A minibinder against a bacterial sulfotransferase domain-containing protein

The starting design was a 73-residue helical minibinder that sat against a bacterial sulfotransferase domain-containing protein. All structures and binding outcomes described here were computational predictions, and none was measured experimentally.

Target sequence: MLKALQRLFKQEPEAPTDAFVTVVSGLPRSGTSMMMKMLEAGGLPLLVDNIRQADEDNPKGYYEFERVKALPKGDVEWVSQAQGKAVKIISVLLQHLPETYHYKIIFMRRDLEEVLRSQRKMLIRRGHDPNEQDDDKLRELYTRHLAQIETWLAQQPHMDVLYVPYGEMVAHPQPFAEEVNAFLGGHLDVQAMVEVVDPTLYRNRKQNA

Starting binder sequence: MTRGEKLDKLIMIAPLFMFADDKPPTPEQKKEYADFLAKEFEKIMASPNPKDDEEEVKDYASFFLKLFNIFIN

Here is the predicted structure of the unmutated complex.
Amino acid sequence: MLKALQRLFKQEPEAPTDAFVTVVSGLPRSGTSMMMKMLEAGGLPLLVDNIRQADEDNPKGYYEFERVKALPKGDVEWVSQAQGKAVKIISVLLQHLPETYHYKIIFMRRDLEEVLRSQRKMLIRRGHDPNEQDDDKLRELYTRHLAQIETWLAQQPHMDVLYVPYGEMVAHPQPFAEEVNAFLGGHLDVQAMVEVVDPTLYRNRKQNA
Amino acid sequence: MTRGEKLDKLIMIAPLFMFADDKPPTPEQKKEYADFLAKEFEKIMASPNPKDDEEEVKDYASFFLKLFNIFIN
Repeated sequence: MLKALQRLFKQEPEAPTDAFVTVVSGLPRSGTSMMMKMLEAGGLPLLVDNIRQADEDNPKGYYEFERVKALPKGDVEWVSQAQGKAVKIISVLLQHLPETYHYKIIFMRRDLEEVLRSQRKMLIRRGHDPNEQDDDKLRELYTRHLAQIETWLAQQPHMDVLYVPYGEMVAHPQPFAEEVNAFLGGHLDVQAMVEVVDPTLYRNRKQNA
Repeated sequence: MTRGEKLDKLIMIAPLFMFADDKPPTPEQKKEYADFLAKEFEKIMASPNPKDDEEEVKDYASFFLKLFNIFIN
């Protein structure tokens, strides 16, 4: 008979209002790990298994959560733990995300020739013949995939998308860090994000394109 | 979906397992990923569809197997 009893019922699991999952996405090797490191430096918690040391293939380190790779199998129970955090989810997996959450997707765009070159370097580093990779076939598949996923994303009412050009961000990080911060609600340390970007590590840039 | 359409989606997942991690997967991770990819491939190939384009299926299956071989080695 007391309003207090009604409040007790309503207090059970009131999810945080305005909660969303931040998703850093794009093709493999499109700068998603750098963006994850920027968000971490800006004060956004990450959903990751562990933080790995930087190396030649990823000078900003690893930012992986292995359970993401089980999305095609229907494993979505972890997504509730990603609210208020950032998780790296490669573009091909975005369609497997449950519709019961709100996502703010930072979609990294990178010149496909740079993506393919980065993937080829990883093959060489891992001891493969670089000619095993059919770049023409992959370019065709990536182009089609990007067109399809971008069209699909535009139609999703539970997803907001910000496209970030990797090469331009590396060259001019301040305005992109500001835009990312505004997109995510304006609570991140922009200067800390900018300081993550290191122009001397971006040797294969196409600044004259 | 046709088998070609299913293979196209599987082909797009394989680069995730090959290139998403910046260090080589451990042998245990390779086995887990290889088993998943092989199981999905076998499931697709065992599920013929009257609308299948057989030339497309052969082309996409060949490309998947090339990517898969890169991954497991």

On the binder's first helix, M12 lay against target V92, L141, Y142 and H145, and F19 against target R29, Q119, M122 and L123. In the following loop, binder D22 formed a salt bridge with target R29. The second helix met target E66, K69, P72 and K73, while the third ran past target H128, E132, K137, L138 and L141. Each candidate was made from and compared with the best design so far, called the parent.

1. R to K at position 3 left the ranking about the same. Neither side chain held a lasting contact with the target from this site early in the first helix, which probably explains the tolerance. The starting design remained the parent.

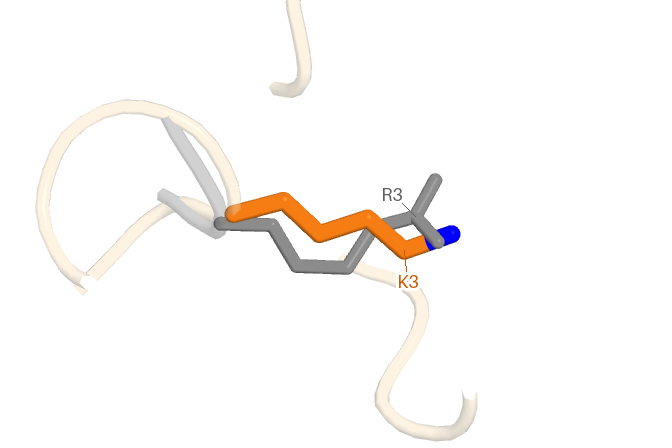
R to K at position 3, with no target residue near enough to draw; close-ups show the old side chain in gray, the new one in orange and target residues in blue. Here and below, any dashes link polar atoms that lie close in one sampled model; the discussion ignores those that don't recur across predictions.

2. F to I at position 19, together with D to N at position 59, ranked far lower. In the parent, F19 had rested among target R29, Q119, M122 and L123, and D59 had formed a salt bridge with target K137. The candidate could not be placed reliably on the target, and the effects of losing the ring and the charge could not be separated.

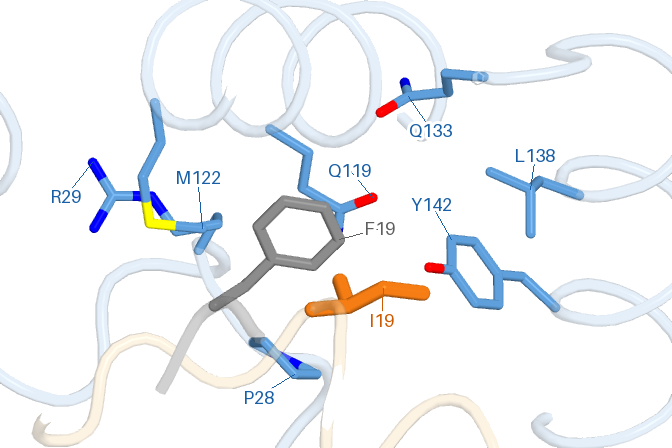
F to I at position 19, shown with target residues including R29, Q119 and M122.

3. With F to D at position 17 and F to W at position 63, predicted affinity was far lower. Binder F17 had leaned on target K69, and binder F63 on target K137, L138 and L141. No dependable binding arrangement emerged. Either lost nonpolar contact at 17 or crowding at 63 might have been responsible.

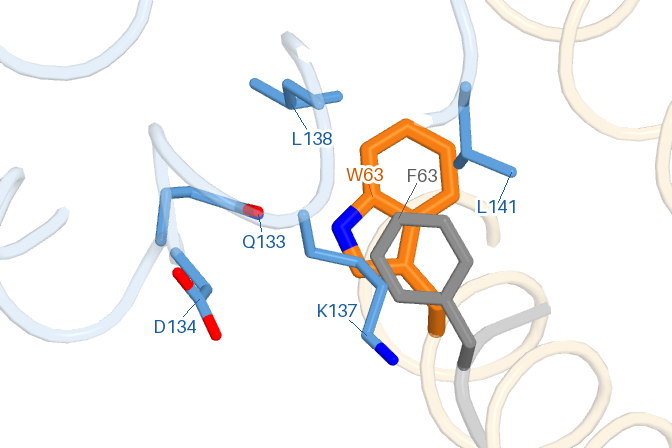
F to W at position 63, near target K137, L138 and L141.

4. The candidate combining D to F at position 8 and Q to L at position 29 ranked far higher and became the parent. Binder D8 had formed a salt bridge with target R144, whereas F8 lay across target L141, R144 and H145, and binder E56 now paired with the arginine. The binder thus appeared to gain nonpolar contact while still meeting that charge. On the second helix, binder L29 only grazed target E66, as Q29 had. The contacts pointed to position 8, but neither mutation was tested alone.

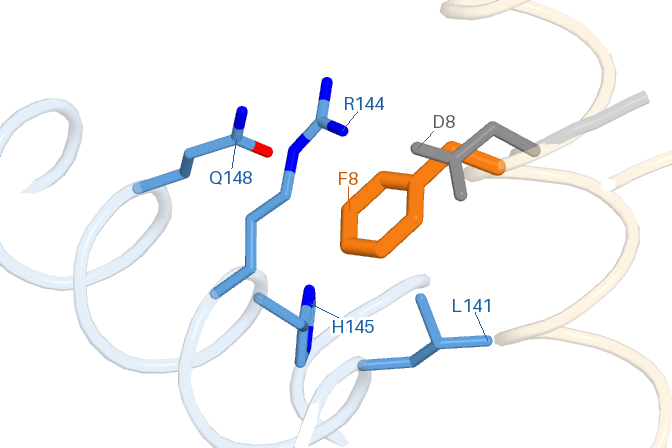
D to F at position 8, with target L141, R144, H145 and Q148.

5. F to Y at position 19 ranked lower. The tyrosine kept the ring's contacts with target R29, Q119, M122 and L123 and added a hydrogen bond to target Q133, but the backbone hydrogen bond to target R29 was lost. Making room for the hydroxyl may have shifted the residue.

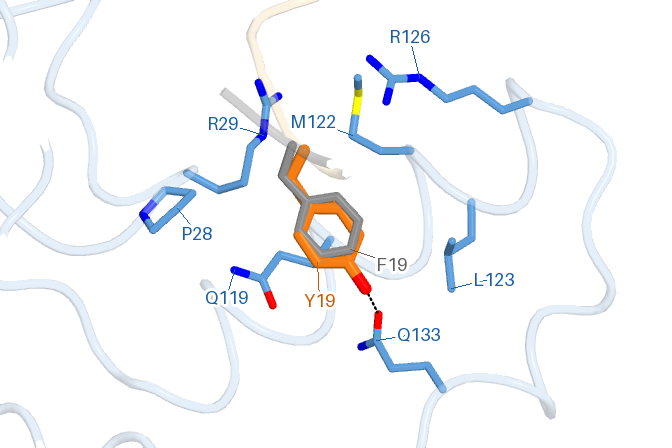
F to Y at position 19, among target R29, Q119, M122, L123 and Q133.

6. Predicted affinity was far lower after F to D at position 19. The aspartate gave up the phenylalanine's contacts and lay against target R126 instead. Nearby, binder P15 lost its contact with target Y142, binder D21 its backbone hydrogen bond to target R126, and binder D22 its salt bridge with target R29. D22 also came close to the like charge of target E64. A short, charged side chain apparently could not occupy this largely nonpolar site, which unsettled the adjoining loop.

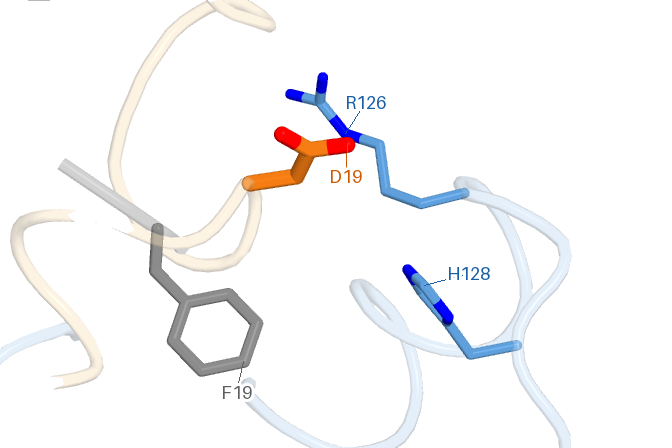
F to D at position 19, with the old binder laid onto the new pose beside target R126 and H128.

7. Pairing K to N at position 9 with F to Y at position 19 gave a candidate that ranked lower. Binder K9 had only brushed target V92 and Q95, and N9 kept a marginal contact with V92. Binder Y19 again exchanged the backbone hydrogen bond to target R29 for a hydrogen bond to target Q133. Given candidate 5, the tyrosine alone could have accounted for the decline.

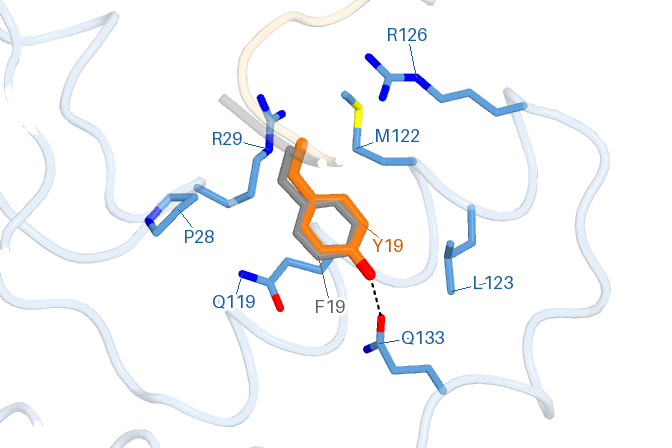
F to Y at position 19 in the double mutant, with target R29, M122, L123 and Q133.

8. P to L at position 15 gave higher predicted affinity and was carried forward. The proline had touched target Y142, and the leucine reached target L138 as well. Binder K9 also gained contact and a hydrogen bond with target H96, and binder L16 reached target V92. Better nonpolar coverage probably helped, and removing a proline may have relieved strain in the first helix.

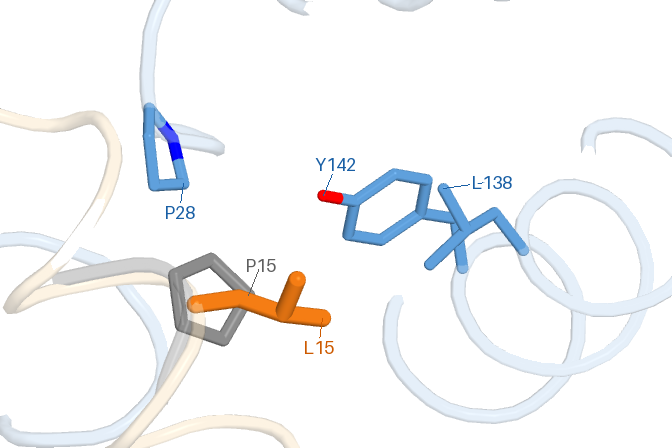
P to L at position 15, facing target P28, L138 and Y142.

9. A to Q at position 20 ranked about level with the parent and was not kept. This loop alanine had made a backbone hydrogen bond to target K88. The glutamine instead lay against target E64 and I90 and hydrogen bonded to E64, in what seemed an even trade.

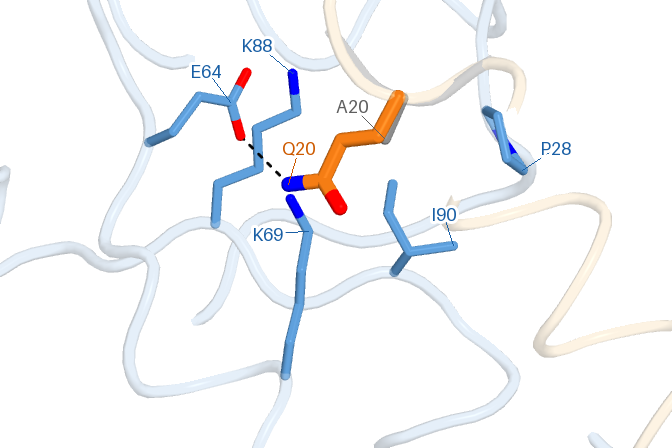
A to Q at position 20, near target E64, K88 and I90.

10. L to V at position 15 left predicted affinity essentially unchanged, and the leucine stayed. The valine kept contact with target Y142 and met target P28 in place of L138, while binder I11 gained contact with target L141. Either aliphatic side chain seemed to serve here.

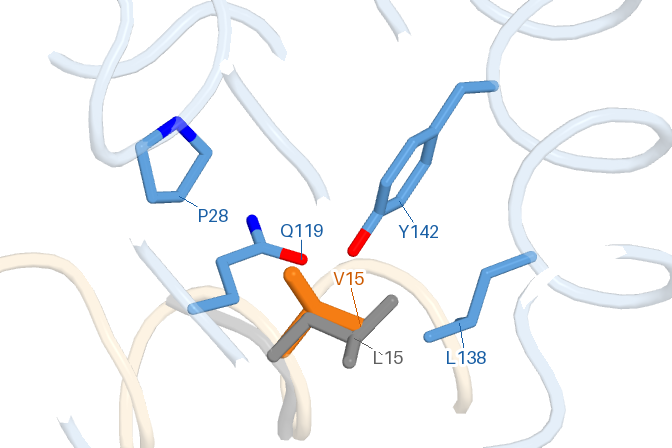
L to V at position 15, with target P28, L138 and Y142.

11. The ranking hardly moved with Y to Q at position 60, so the parent was retained. From the third helix, the tyrosine had touched target L141 and hydrogen bonded to target R144. The glutamine hydrogen bonded to target K137 instead, which may have offset those losses.

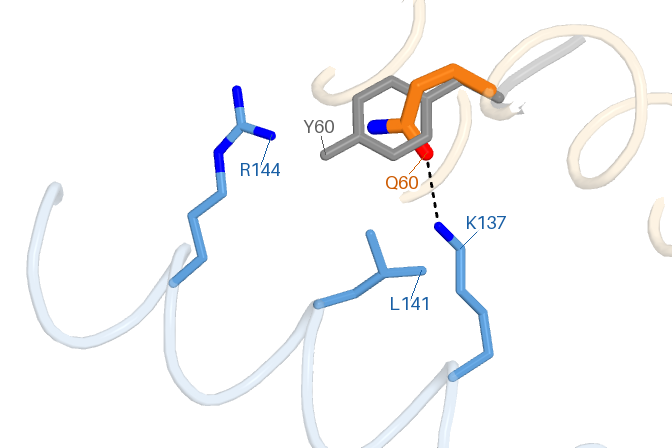
Y to Q at position 60, beside target K137, L141 and R144.

12. I to L at position 70 ranked about the same and was not adopted. Both isomers touched target H128, with the leucine meeting target L123 rather than E132. The site appeared indifferent to where the side chain branched.

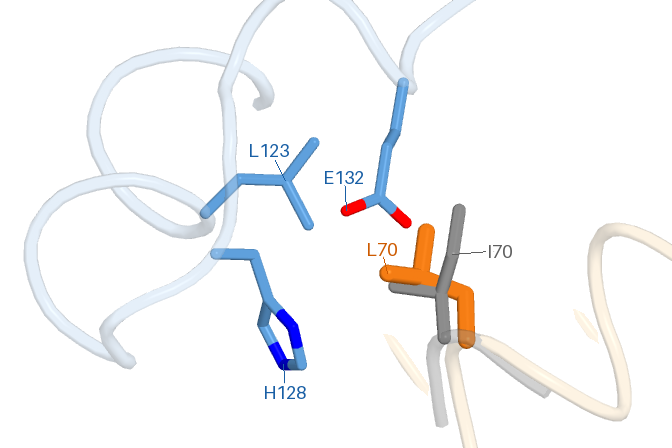
I to L at position 70, with target L123, H128 and E132.

13. The candidate with F to L at position 19 ranked far lower. The leucine kept target Q119 and L123 and reached P28, but lost target R29 and M122. Binder A20 also lost its backbone hydrogen bond to target K88. Together with the earlier substitutions, this suggested that the site needed the size and flat shape of an unsubstituted phenyl ring, and that nonpolar character alone was insufficient.

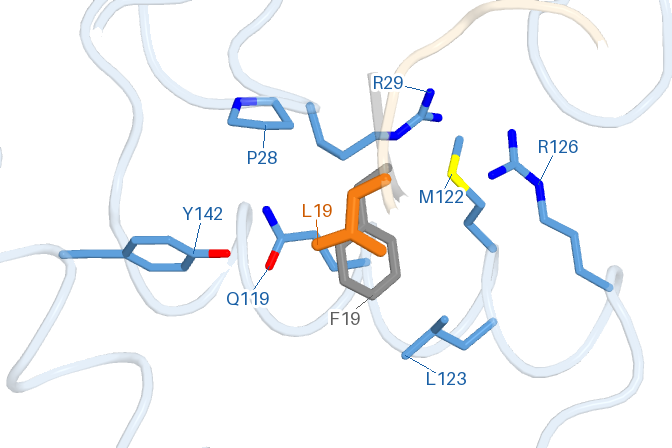
F to L at position 19, among target P28, R29, Q119, M122 and L123.

14. After D to T at position 59, predicted affinity was about equal to that of the parent, which was kept. The salt bridge with target K137 gave way to a glancing contact, so that ion pair seemed to contribute little. By inference, position 19 was the likelier cause of the drop in candidate 2.

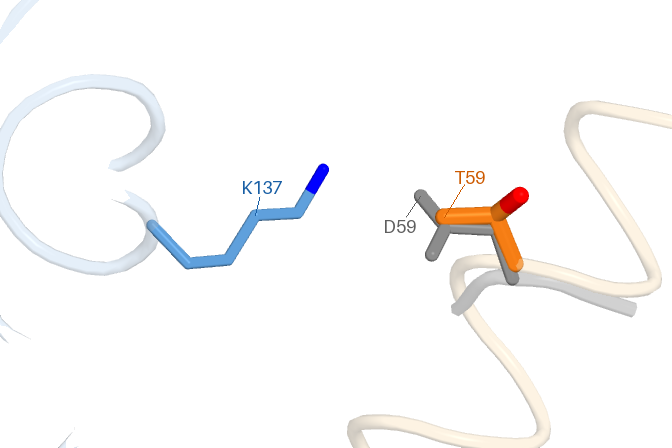
D to T at position 59, opposite target K137.

15. M to Y at position 12 ranked far lower. The tyrosine retained the methionine's contacts with target V92, Y142 and H145, added L141, and hydrogen bonded to the target backbone at L141 and Y142. However, binder K9 lost its hold on target H96, and binder I13 parted from target V92. The rigid, bulkier ring may have pushed this stretch of helix away where the flexible methionine had fitted.

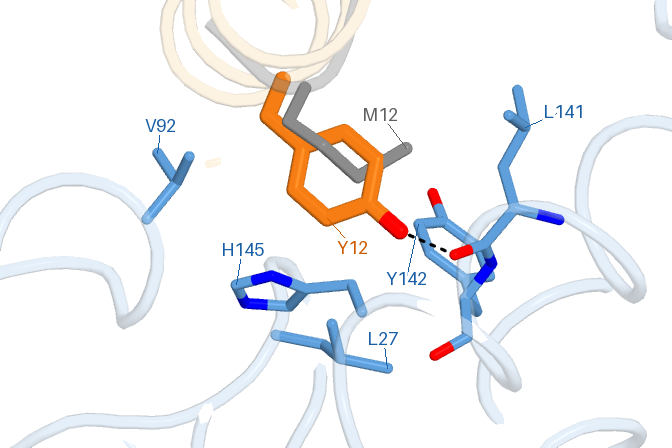
M to Y at position 12, with target V92, L141, Y142 and H145.

16. L to I at position 29 made no appreciable difference to the ranking and was not carried forward. Both side chains rested against target E66, so the interface was little altered.

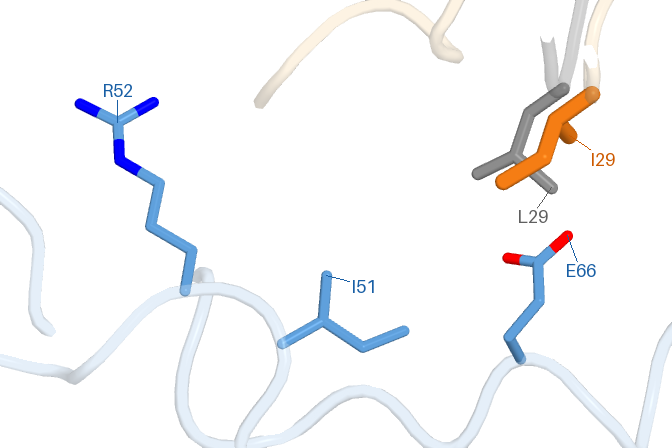
L to I at position 29, near target I51, R52 and E66.

17. With L to A at position 16, the candidate ranked higher and replaced the parent. The leucine had touched target I90, V92 and L93, and the alanine kept only I90. Yet binder F19 gained contact with target P28 and made a backbone hydrogen bond to target R29 that the parent lacked, while binder A20 settled against target I90. The smaller side chain plausibly let the end of the helix seat more closely.

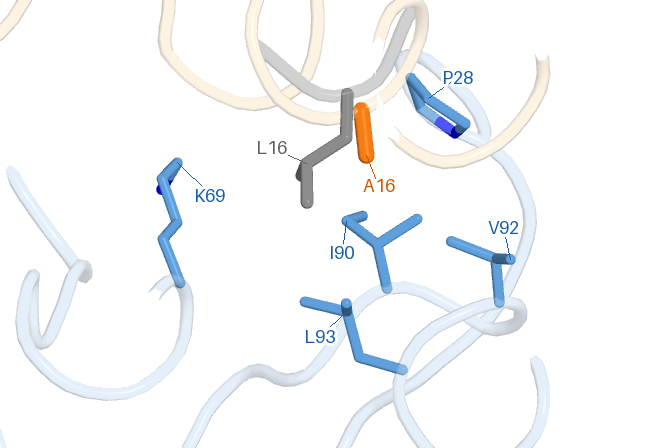
L to A at position 16, facing target I90, V92 and L93.

Candidate 17 was the best design overall. It ranked far higher than the starting design, and its interface was predicted with confidence. It carried D to F at position 8, P to L at position 15, L to A at position 16 and Q to L at position 29.

Final binder sequence: MTRGEKLFKLIMIALAFMFADDKPPTPELKKEYADFLAKEFEKIMASPNPKDDEEEVKDYASFFLKLFNIFIN

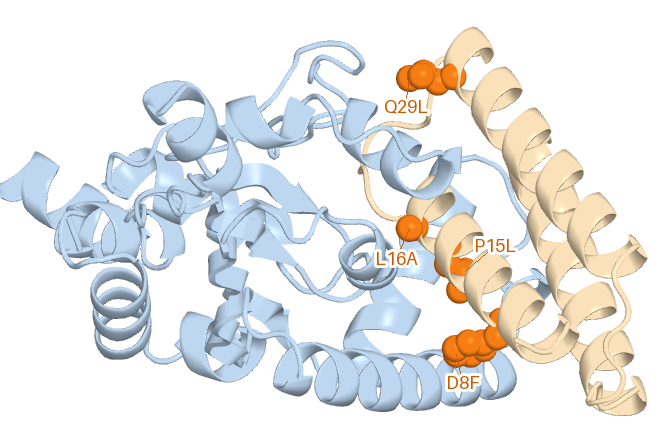
The whole final complex, with the target in pale blue, the binder in pale orange and side chains that differ from the start as orange spheres.

The predictions favored a first binder helix with a nonpolar face sized closely to the target. Position 19 called for phenylalanine against target R29, Q119, M122 and L123, and position 12 preferred flexible methionine to tyrosine. Position 15 favored leucine or valine beside target Y142, while position 16 did better with a small alanine. Phenylalanine at 8, over target L141, R144 and H145, was favored jointly with leucine at 29.

Around this core, binder D22 and E56 paired with target R29 and R144, respectively. Binder positions 3, 20, 29, 59, 60 and 70 each tolerated the single substitution tried. The predictions disfavored tyrosine, leucine or aspartate at 19, tyrosine at 12, proline at 15, and the combination of aspartate at 17 with tryptophan at 63. New hydrogen bonds in the core did not raise predicted affinity when they came at the cost of the existing fit.